# Reshaping a Nanobody on a BrnT Family Toxin

The surface at issue is a mixed one: exposed strand edges and loops, a greasy stretch of helix, and acidic and basic side chains close together. It belongs to a BrnT family toxin from an Alphaproteobacteria bacterium, and the binder that covers it is a nanobody, a single antibody domain that makes contact mainly through three loops, CDR1, CDR2 and CDR3. Every structure and every binding effect described here comes from computation, not from measurement.

Target sequence: MDEISKASYEEFDWHDEKRKTNINKHKIDFVDATRDIFPFIHVIIPARKEGDEQRYKAIGESNGNIITVIFTERNEGRLCWVISARRARKGEKDEYINIIRNGQQKEKT

Starting binder sequence: QVQLQESGGGLVQPGGSLRLSCAASGTGAGLIAMGWYRQAPGKERELVASISGGGSTNYAESVEGRFTISRDNVKNTLYLQMNSLKPEDTAMYYCRDAITDSWGQGTQVTVSS

Backbone model:
Amino acid sequence: MDEISKASYEEFDWHDEKRKTNINKHKIDFVDATRDIFPFIHVIIPARKEGDEQRYKAIGESNGNIITVIFTERNEGRLCWVISARRARKGEKDEYINIIRNGQQKEKT
Amino acid sequence: QVQLQESGGGLVQPGGSLRLSCAASGTGAGLIAMGWYRQAPGKERELVASISGGGSTNYAESVEGRFTISRDNVKNTLYLQMNSLKPEDTAMYYCRDAITDSWGQGTQVTVSS
């Protein structure tokens, strides 16, 4: 299946204080990050588990940058609970490049 | 790493058009996550347009409907078609590769009434 067309979640939410802190620290609003990432090509990989809570990274493009959204799943996987959003690190950019190249190879065949 | 060279800037009257080009060279992948930025004197550099690896485009509100970003992956060239130019579009325009965080040297666009 085409990973570009995957719809990940029905709802997105977060702590309002975390949203404000993230804007101050990283200059990225969770609203913009989720709007720009999830409806378009992106990759989701598992992050390190925090206690019993499995965290994930969604890596995609927003406002001219490659960014990483850290989140957990709630409501039986229907809710994306955003924890942070920041510029992607090198390894995360590499994961994103791999997905894009695979998609481009499919279009050529 | 990727090297970027912009061209196509110049002096144009209001309402005119220009097409900017950004030639990419060097080792690596094609034009995956590219954008055009501009910087007017005394202002911060701002994103004008971007094109994603999947081909989705995004535009600053001030240029939407007037500018079109595109790329040619065979020629490794990014373009910015600029129509209905206004004096406030006067700036140095830069091409950027978001994967490598590489910038071109810039090309000047001057819109003079």

Positions are counted straight along each chain as shown, not by an antibody numbering scheme.

In the starting model, CDR1 places I32 against the target's I97 and I100. CDR2 lies near F40 and E61, with G53 making a backbone hydrogen bond to E61. In CDR3, I99 sits on I66 and I97, while R96 hydrogen-bonds to N65 and to the backbone of G64, despite having the positively charged R87 nearby. The framework residue L47 rests on N63 and G64. Each mutant below is compared with the current lead, which at first is this starting binder.

## S to R at position 52

Problem: Position 52 is in CDR2, where the binder's small S52 packs on the target's E61. How is the thermodynamic favourability of binding affected by S to R here?

Solution: It is predicted to go up, by a large margin, and the mutant becomes the current lead. The R52 side chain hydrogen-bonds to the backbone of D36 and E61 and packs on F40 and E61. A long, positively charged side chain probably suits this acidic neighbourhood better than a short neutral one.

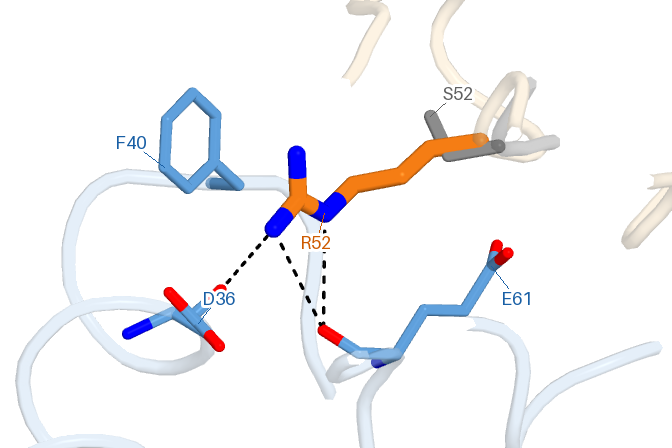
S to R at position 52, with the old side chain in gray, the new one in orange, and the target's D36, F40 and E61 in blue. These views use one predicted model apiece and draw its polar contacts as dashes; some don't hold up in repeat predictions, and the text doesn't count them.

## S to D at position 50

Problem: S50, at the start of CDR2, only grazes the target's G64. What does S to D at position 50 do to the binder's affinity for the target?

Solution: It lowers it, and the predicted loss is large. The current lead stays. D50 still only grazes G64, but its neighbours suffer: L47 loses its packing on G64, and R52 loses both its hydrogen bond to the backbone of D36 and its packing on F40. The added negative charge may disturb the arrangement around R52.

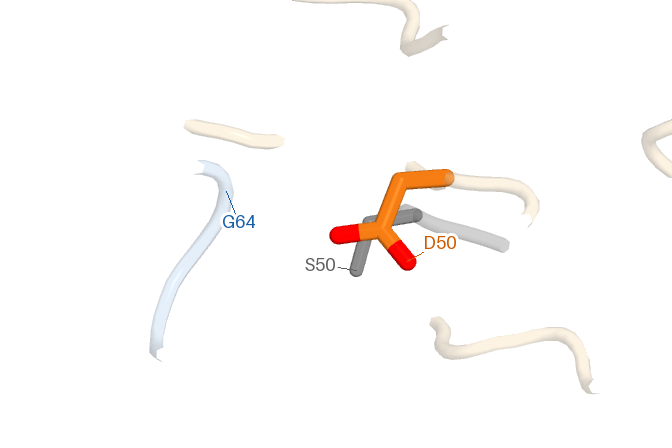
S to D at position 50, beside the target's G64.

## I to Y at position 51 and G to S at position 54

Problem: Both residues are in CDR2 and both touch the target lightly, I51 at E61 and G54 at I41 and I100. Does the variant with I to Y at 51 and G to S at 54 show enhanced affinity over the current lead?

Solution: No, it is predicted to be much diminished, so neither mutation is kept. The model gives no placement trustworthy enough to read new contacts from. Both side chains are larger than the ones they replace, and crowding is a possible cause, but the pair cannot be separated.

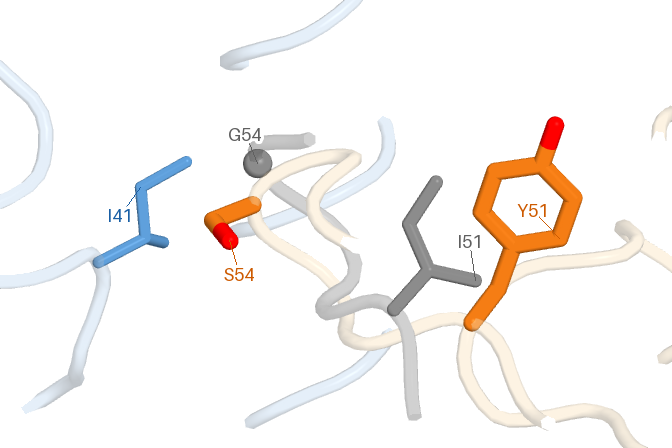
I to Y at position 51 with G to S at position 54, near the target's I41.

## A to Y at position 33

Problem: A33, in CDR1, makes slight contact with the target's E61 and I66. Give me a call on A to Y at this position: keep, cut, or indifferent?

Solution: Cut; binding is predicted to worsen greatly, and the current lead is unchanged. The modelled pose is too uncertain to show what Y33 touches. A bulky ring replacing a methyl group may not be accommodated by the rest of the loop surface as it stands.

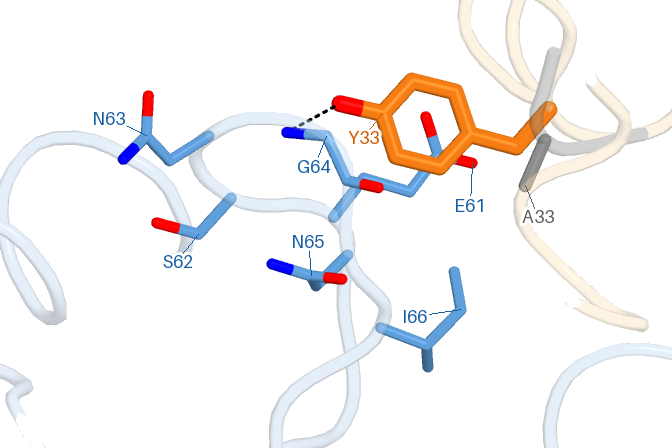
A to Y at position 33, with the target's E61, S62, N63, G64, N65 and I66.

## A to Y at position 33 and G to Y at position 53

Problem: The same CDR1 mutation now comes with one in CDR2, where G53 offers only its backbone hydrogen bond to E61. Were the binder to carry both, how would it fare against the target relative to the current lead?

Solution: Likely better, by a plain margin, and both mutations are carried forward. Y33 now packs on E61, S62, G64, N65 and I66, and its side chain hydrogen-bonds to the backbone of N63 and G64. Y53 keeps the backbone bond to E61, packs on I100 and Q104, and hydrogen-bonds to Q104. L47 gives up its packing on G64. Since Y33 fails without Y53, the two tyrosines appear to work together; Y53 alone is untested.

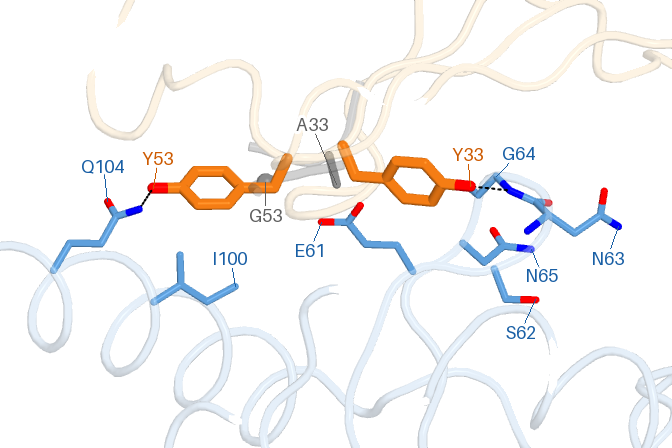
A to Y at position 33 with G to Y at position 53, and the target's E61, S62, N63, G64, N65, I100 and Q104.

## R to S at position 52 and Y to G at position 53

Problem: This mutant returns two CDR2 positions to their starting residues. At stake are R52's contacts with D36, F40 and E61, and Y53's with E61, I100 and Q104. How is the thermodynamic favourability of binding affected?

Solution: It is predicted to go down sharply, and the current lead stands. No reliable pose emerges, so the new contacts are unknown. Losing a charged side chain and an aromatic one together plausibly strips CDR2 of much of its grip, though the shares of the two cannot be told apart.

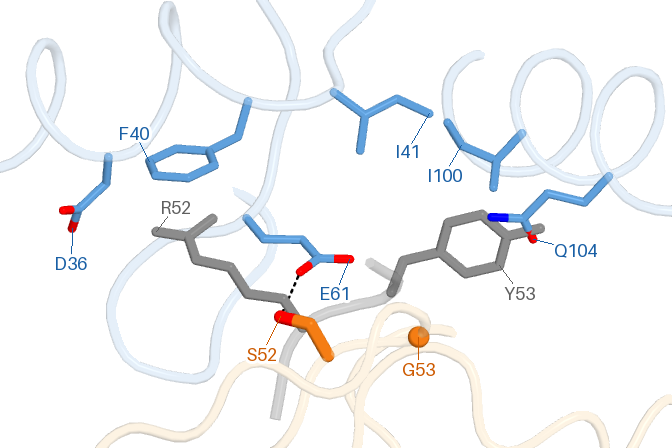
R to S at position 52 with Y to G at position 53, and the target's D36, F40, I41, E61, I100 and Q104.

## I to L at position 99

Problem: I99, in CDR3, packs on the target's I66 and I97. What does I to L do to the binder's affinity for the target?

Solution: It lowers it, by a large predicted margin, so I99 stays. L99 packs on K93 and I97 but no longer on I66. The two side chains are equally greasy and equal in size, so the difference probably lies in shape: the branch sits in another place.

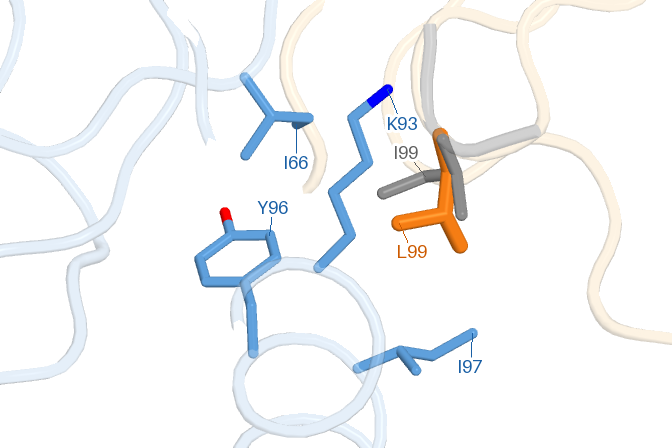
I to L at position 99, with the target's I66, K93, Y96 and I97.

## A to Q at position 29 and D to Q at position 101

Problem: A29, in CDR1, has no steady contact with the target. D101, in CDR3, lies at the edge of contact with the basic residues R87 and K93. Does the variant with Q at both positions show enhanced affinity over the current lead?

Solution: No, it is predicted to be far weaker, and neither mutation is kept. The pose is not dependable enough to list contacts. Removing a negative charge beside two positive ones is a likely contributor, but the change at 29 cannot be excluded.

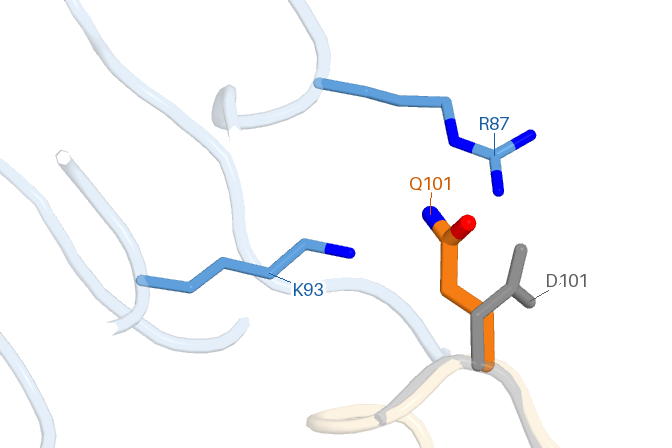
D to Q at position 101, with the target's R87 and K93.

## Y to T at position 33 and D to E at position 101

Problem: Y33 packs along E61 to I66 and hydrogen-bonds to the backbone of N63 and G64; D101 sits loosely by R87 and K93. Give me a call on T at 33 with E at 101: keep, cut, or indifferent?

Solution: Cut; the prediction is much worse binding, and the current lead holds. The model is unsure where the new side chains go. T is far smaller than Y and has no ring to cover the strand, which may account for the loss. E keeps the charge of D, but its own effect is hidden.

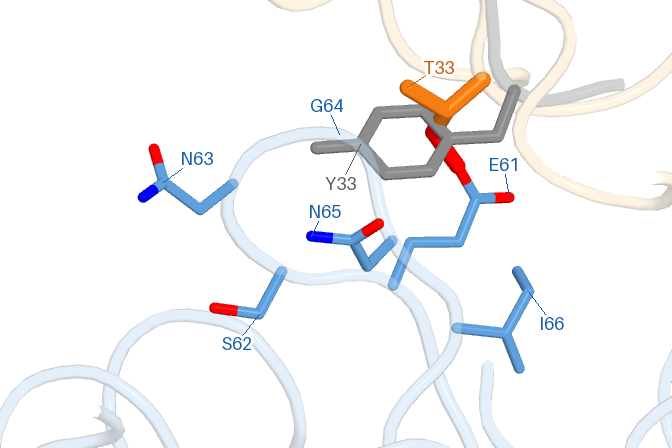
Y to T at position 33, with the target's E61, S62, N63, G64, N65 and I66.

## A to T at position 98

Problem: A98, in CDR3, packs on the target's N65 and makes a backbone hydrogen bond to K93. Were the binder to carry T here, how would it fare relative to the current lead?

Solution: Likely far worse, so A98 remains. No firm pose is available to show which contacts survive. T is bulkier than A, and a tight fit against the target may leave no room for it.

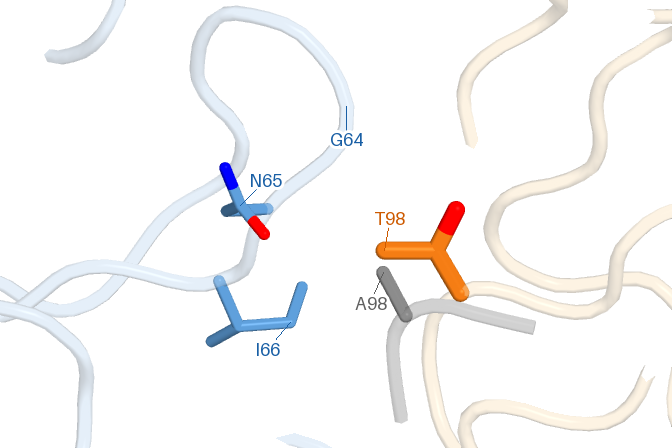
A to T at position 98, with the target's G64, N65 and I66.

## R to H at position 96

Problem: R96, in CDR3, hydrogen-bonds to N65 and to the backbone of G64, while its positive charge sits close to that of R87. How is the thermodynamic favourability of binding affected by R to H?

Solution: It is predicted to be essentially unaffected, and the current lead keeps its R. H96 retains the hydrogen bond to the backbone of G64 but loses the one to N65. The loss may be offset by easing the crowding of like charges near R87.

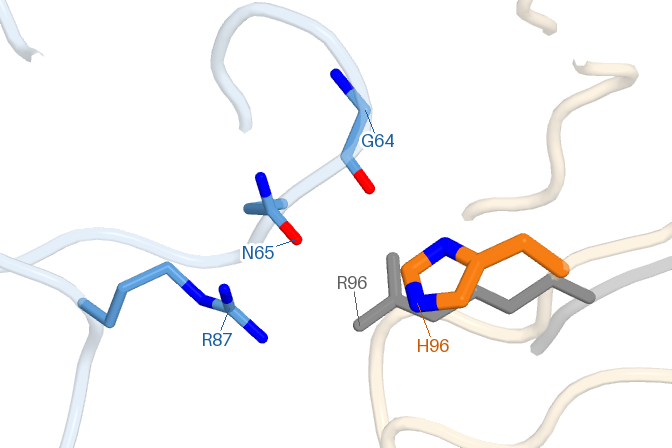
R to H at position 96, with the target's G64, N65 and R87.

## G to E at position 54 and D to P at position 101

Problem: G54, in CDR2, lightly touches the target's I41, and D101, in CDR3, is near R87 and K93. What does putting E at 54 and P at 101 do to the binder's affinity for the target?

Solution: It lowers it, again by a large predicted margin, and both mutations are dropped. The new contacts cannot be read with confidence. E brings charge toward a greasy residue, and P removes charge from a basic patch; either could hurt, and the pair does not say which does.

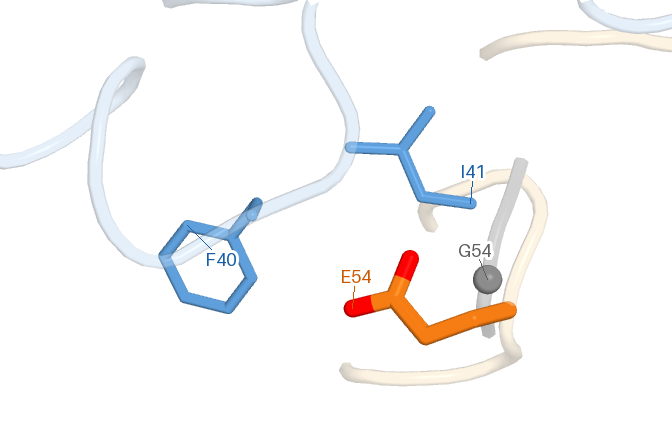
G to E at position 54, with the target's F40 and I41.

## G to V at position 28 and I to L at position 32

Problem: Both positions are in CDR1. G28 comes only marginally near R101, whereas I32 packs on I97. Does the variant with V at 28 and L at 32 show enhanced affinity over the current lead?

Solution: No, it is predicted to be greatly diminished, and the current lead is unchanged. The pose is unresolved. Moving the branch of the side chain at 32 may spoil its fit on I97, but the bulk added at 28 is an equally open explanation.

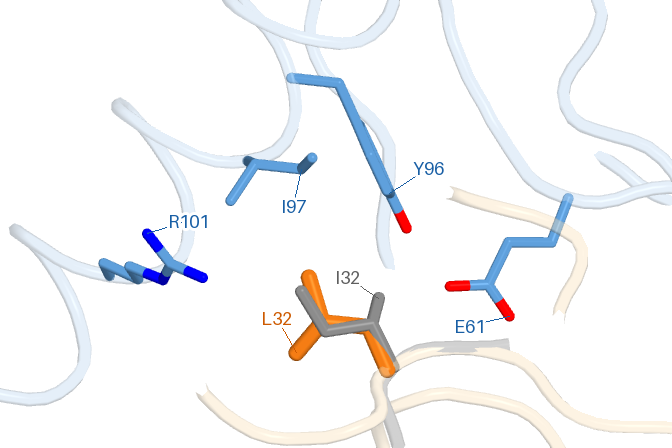
I to L at position 32, with the target's E61, Y96, I97 and R101.

## Y to W at position 33 and S to Y at position 56

Problem: Y33 is the broad CDR1 contact on E61 to I66, and S56, in CDR2, packs on F40. Give me a call on W at 33 with Y at 56: keep, cut, or indifferent?

Solution: Cut; binding is expected to worsen greatly, and both original residues stay. The model commits to no clear arrangement. W is larger than Y and lacks its hydroxyl, so it may fit less well, though the mutation at 56 could share the blame.

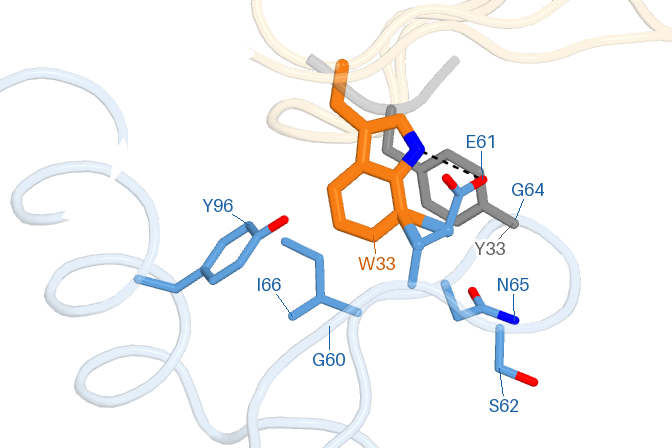
Y to W at position 33, with the target's G60, E61, S62, G64, N65, I66 and Y96.

## R to M at position 96 and I to F at position 99

Problem: In CDR3, R96 hydrogen-bonds to N65 and the backbone of G64, and I99 packs on I66 and I97. Were the binder to carry M and F instead, how would it fare relative to the current lead?

Solution: Likely far worse, and neither mutation is kept. M96 hardly reaches G64, while F99 packs on I66, K93 and I97. Y33 also loses its packing on I66. The extra contact from F99 evidently does not rescue the mutant; M's inability to replace the hydrogen bonds of R is one likely reason.

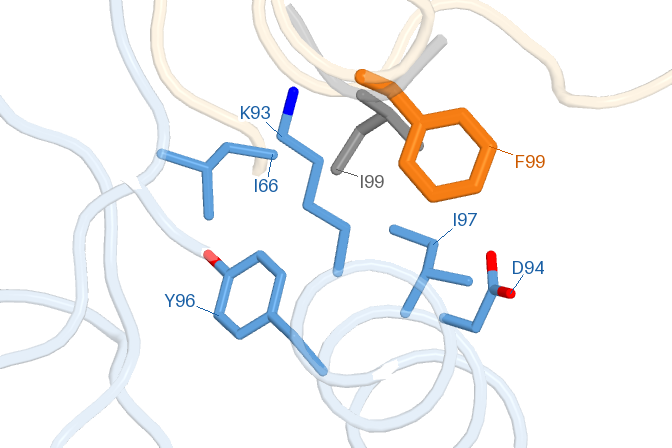
I to F at position 99, with the target's I66, K93, D94, Y96 and I97.

## R to T at position 96 and I to D at position 99

Problem: The same two CDR3 positions change again, with the same contacts at stake. How is the thermodynamic favourability of binding affected by T at 96 and D at 99?

Solution: It is predicted to go down by a wide margin, leaving the current lead in place. The new contacts are too uncertain to describe. Setting a charged D against the greasy I66 and I97 is probably costly, though the shorter side chain at 96 may add to the damage.

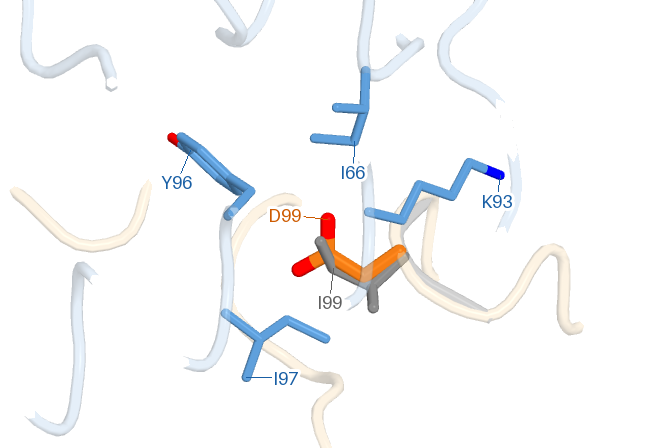
I to D at position 99, laid onto the earlier design's pose, with the target's I66, K93, Y96 and I97.

## R to Y at position 52 and Y to G at position 53

Problem: In CDR2, R52 holds the backbone of D36 and E61 and packs on F40, while Y53 packs on I100 and Q104. What does Y at 52 with G at 53 do to the binder's affinity for the target?

Solution: It lowers it, and the predicted drop is large; R52 and Y53 stay. No trustworthy pose is found. The mutant still has an aromatic ring in CDR2, but one position earlier and at the cost of the positive charge near E61, which may explain the loss.

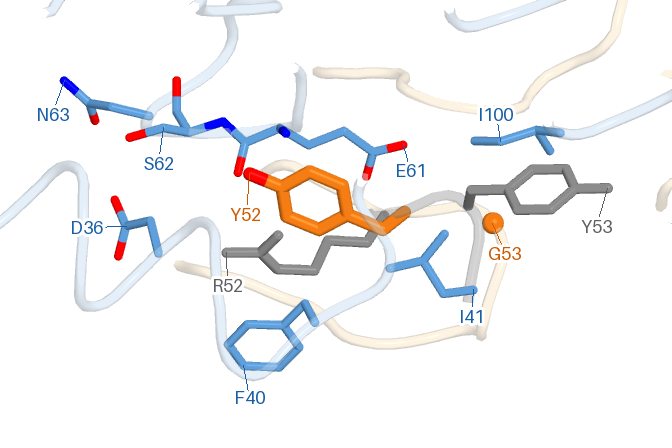
R to Y at position 52 with Y to G at position 53, laid onto the earlier design's pose, with the target's D36, F40, I41, E61, S62, N63 and I100.

## Y to F at position 33

Problem: F keeps the ring of Y33 but not its hydroxyl, and Y33's side chain hydrogen-bonds to the backbone of N63 and G64. Does the Y to F variant show enhanced affinity over the current lead?

Solution: No, it is predicted to be far weaker, and Y33 stays. The pose is not settled, so the contacts of F33 are unknown. Because only the hydroxyl differs, its polar contacts are probably important, and the ring alone does not seem to be enough.

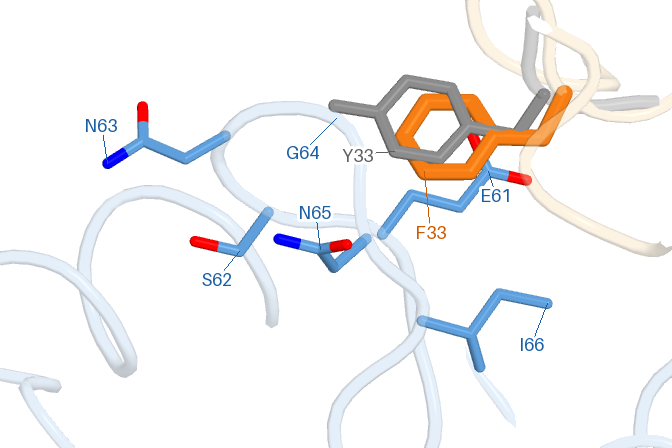
Y to F at position 33, with the target's E61, S62, N63, G64, N65 and I66.

## G to I at position 28 and S to E at position 56

Problem: G28, in CDR1, is on the fringe of contact with R101, and S56, in CDR2, packs on F40. Give me a call on I at 28 with E at 56: keep, cut, or indifferent?

Solution: Keep; binding is predicted to improve, plainly though not dramatically, and both mutations join the current lead. I28 has no steady contact with the target, and E56 packs on F40 just as S56 did. These contacts do not explain the gain, nor can it be assigned to either mutation.

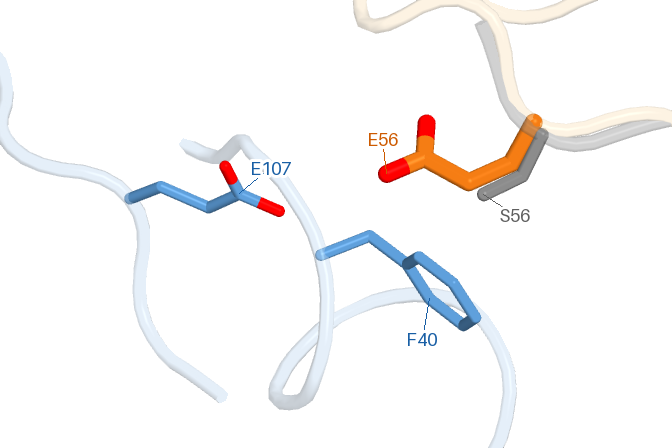
S to E at position 56, with the target's F40 and E107.

## The best design

The overall best is this last lead, carrying I28, Y33, R52, Y53 and E56. It is predicted to bind far better than the starting binder.

Best binder sequence: QVQLQESGGGLVQPGGSLRLSCAASGTIAGLIYMGWYRQAPGKERELVASIRYGGETNYAESVEGRFTISRDNVKNTLYLQMNSLKPEDTAMYYCRDAITDSWGQGTQVTVSS

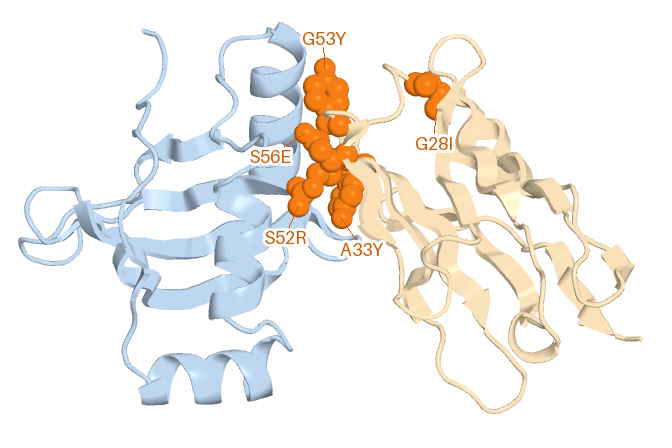
The whole complex, with the target in pale blue, the binder in pale orange, and the side chains that differ from the start as orange spheres.

## What this target wants from a binder

The predictions favor a polar aromatic residue at 33, set against the stretch from E61 to I66. Y does well there only alongside Y53, and F fails on its own, so both the hydroxyl and the partner seem to matter. At 52 they favor a long, positively charged side chain reaching D36, F40 and E61. Both mutants that lose R52 also lose Y53, so the value of each within the later lead remains blended.

In CDR3, the predictions favor I at 99 against I66 and I97: L fails alone, while F and D fail in company with changes at 96. Position 98 wants something small, as T is too much. Position 96 wants a side chain able to hydrogen-bond to the backbone of G64, and R and H serve about equally well. An acid at 101 makes sense beside R87 and K93, and D101 forms a salt bridge with both in the best design, but every mutant there carries a second mutation, so this stays an inference.

What to avoid is clearest at 50, where a negative charge upsets neighbouring contacts. I32 is best left alone on I97, with the caution that L was tried only with V28. Bulk at 51 and 54 also looks risky, though never tested singly. I28 and E56 are worth keeping as a pair, for reasons the contacts do not reveal.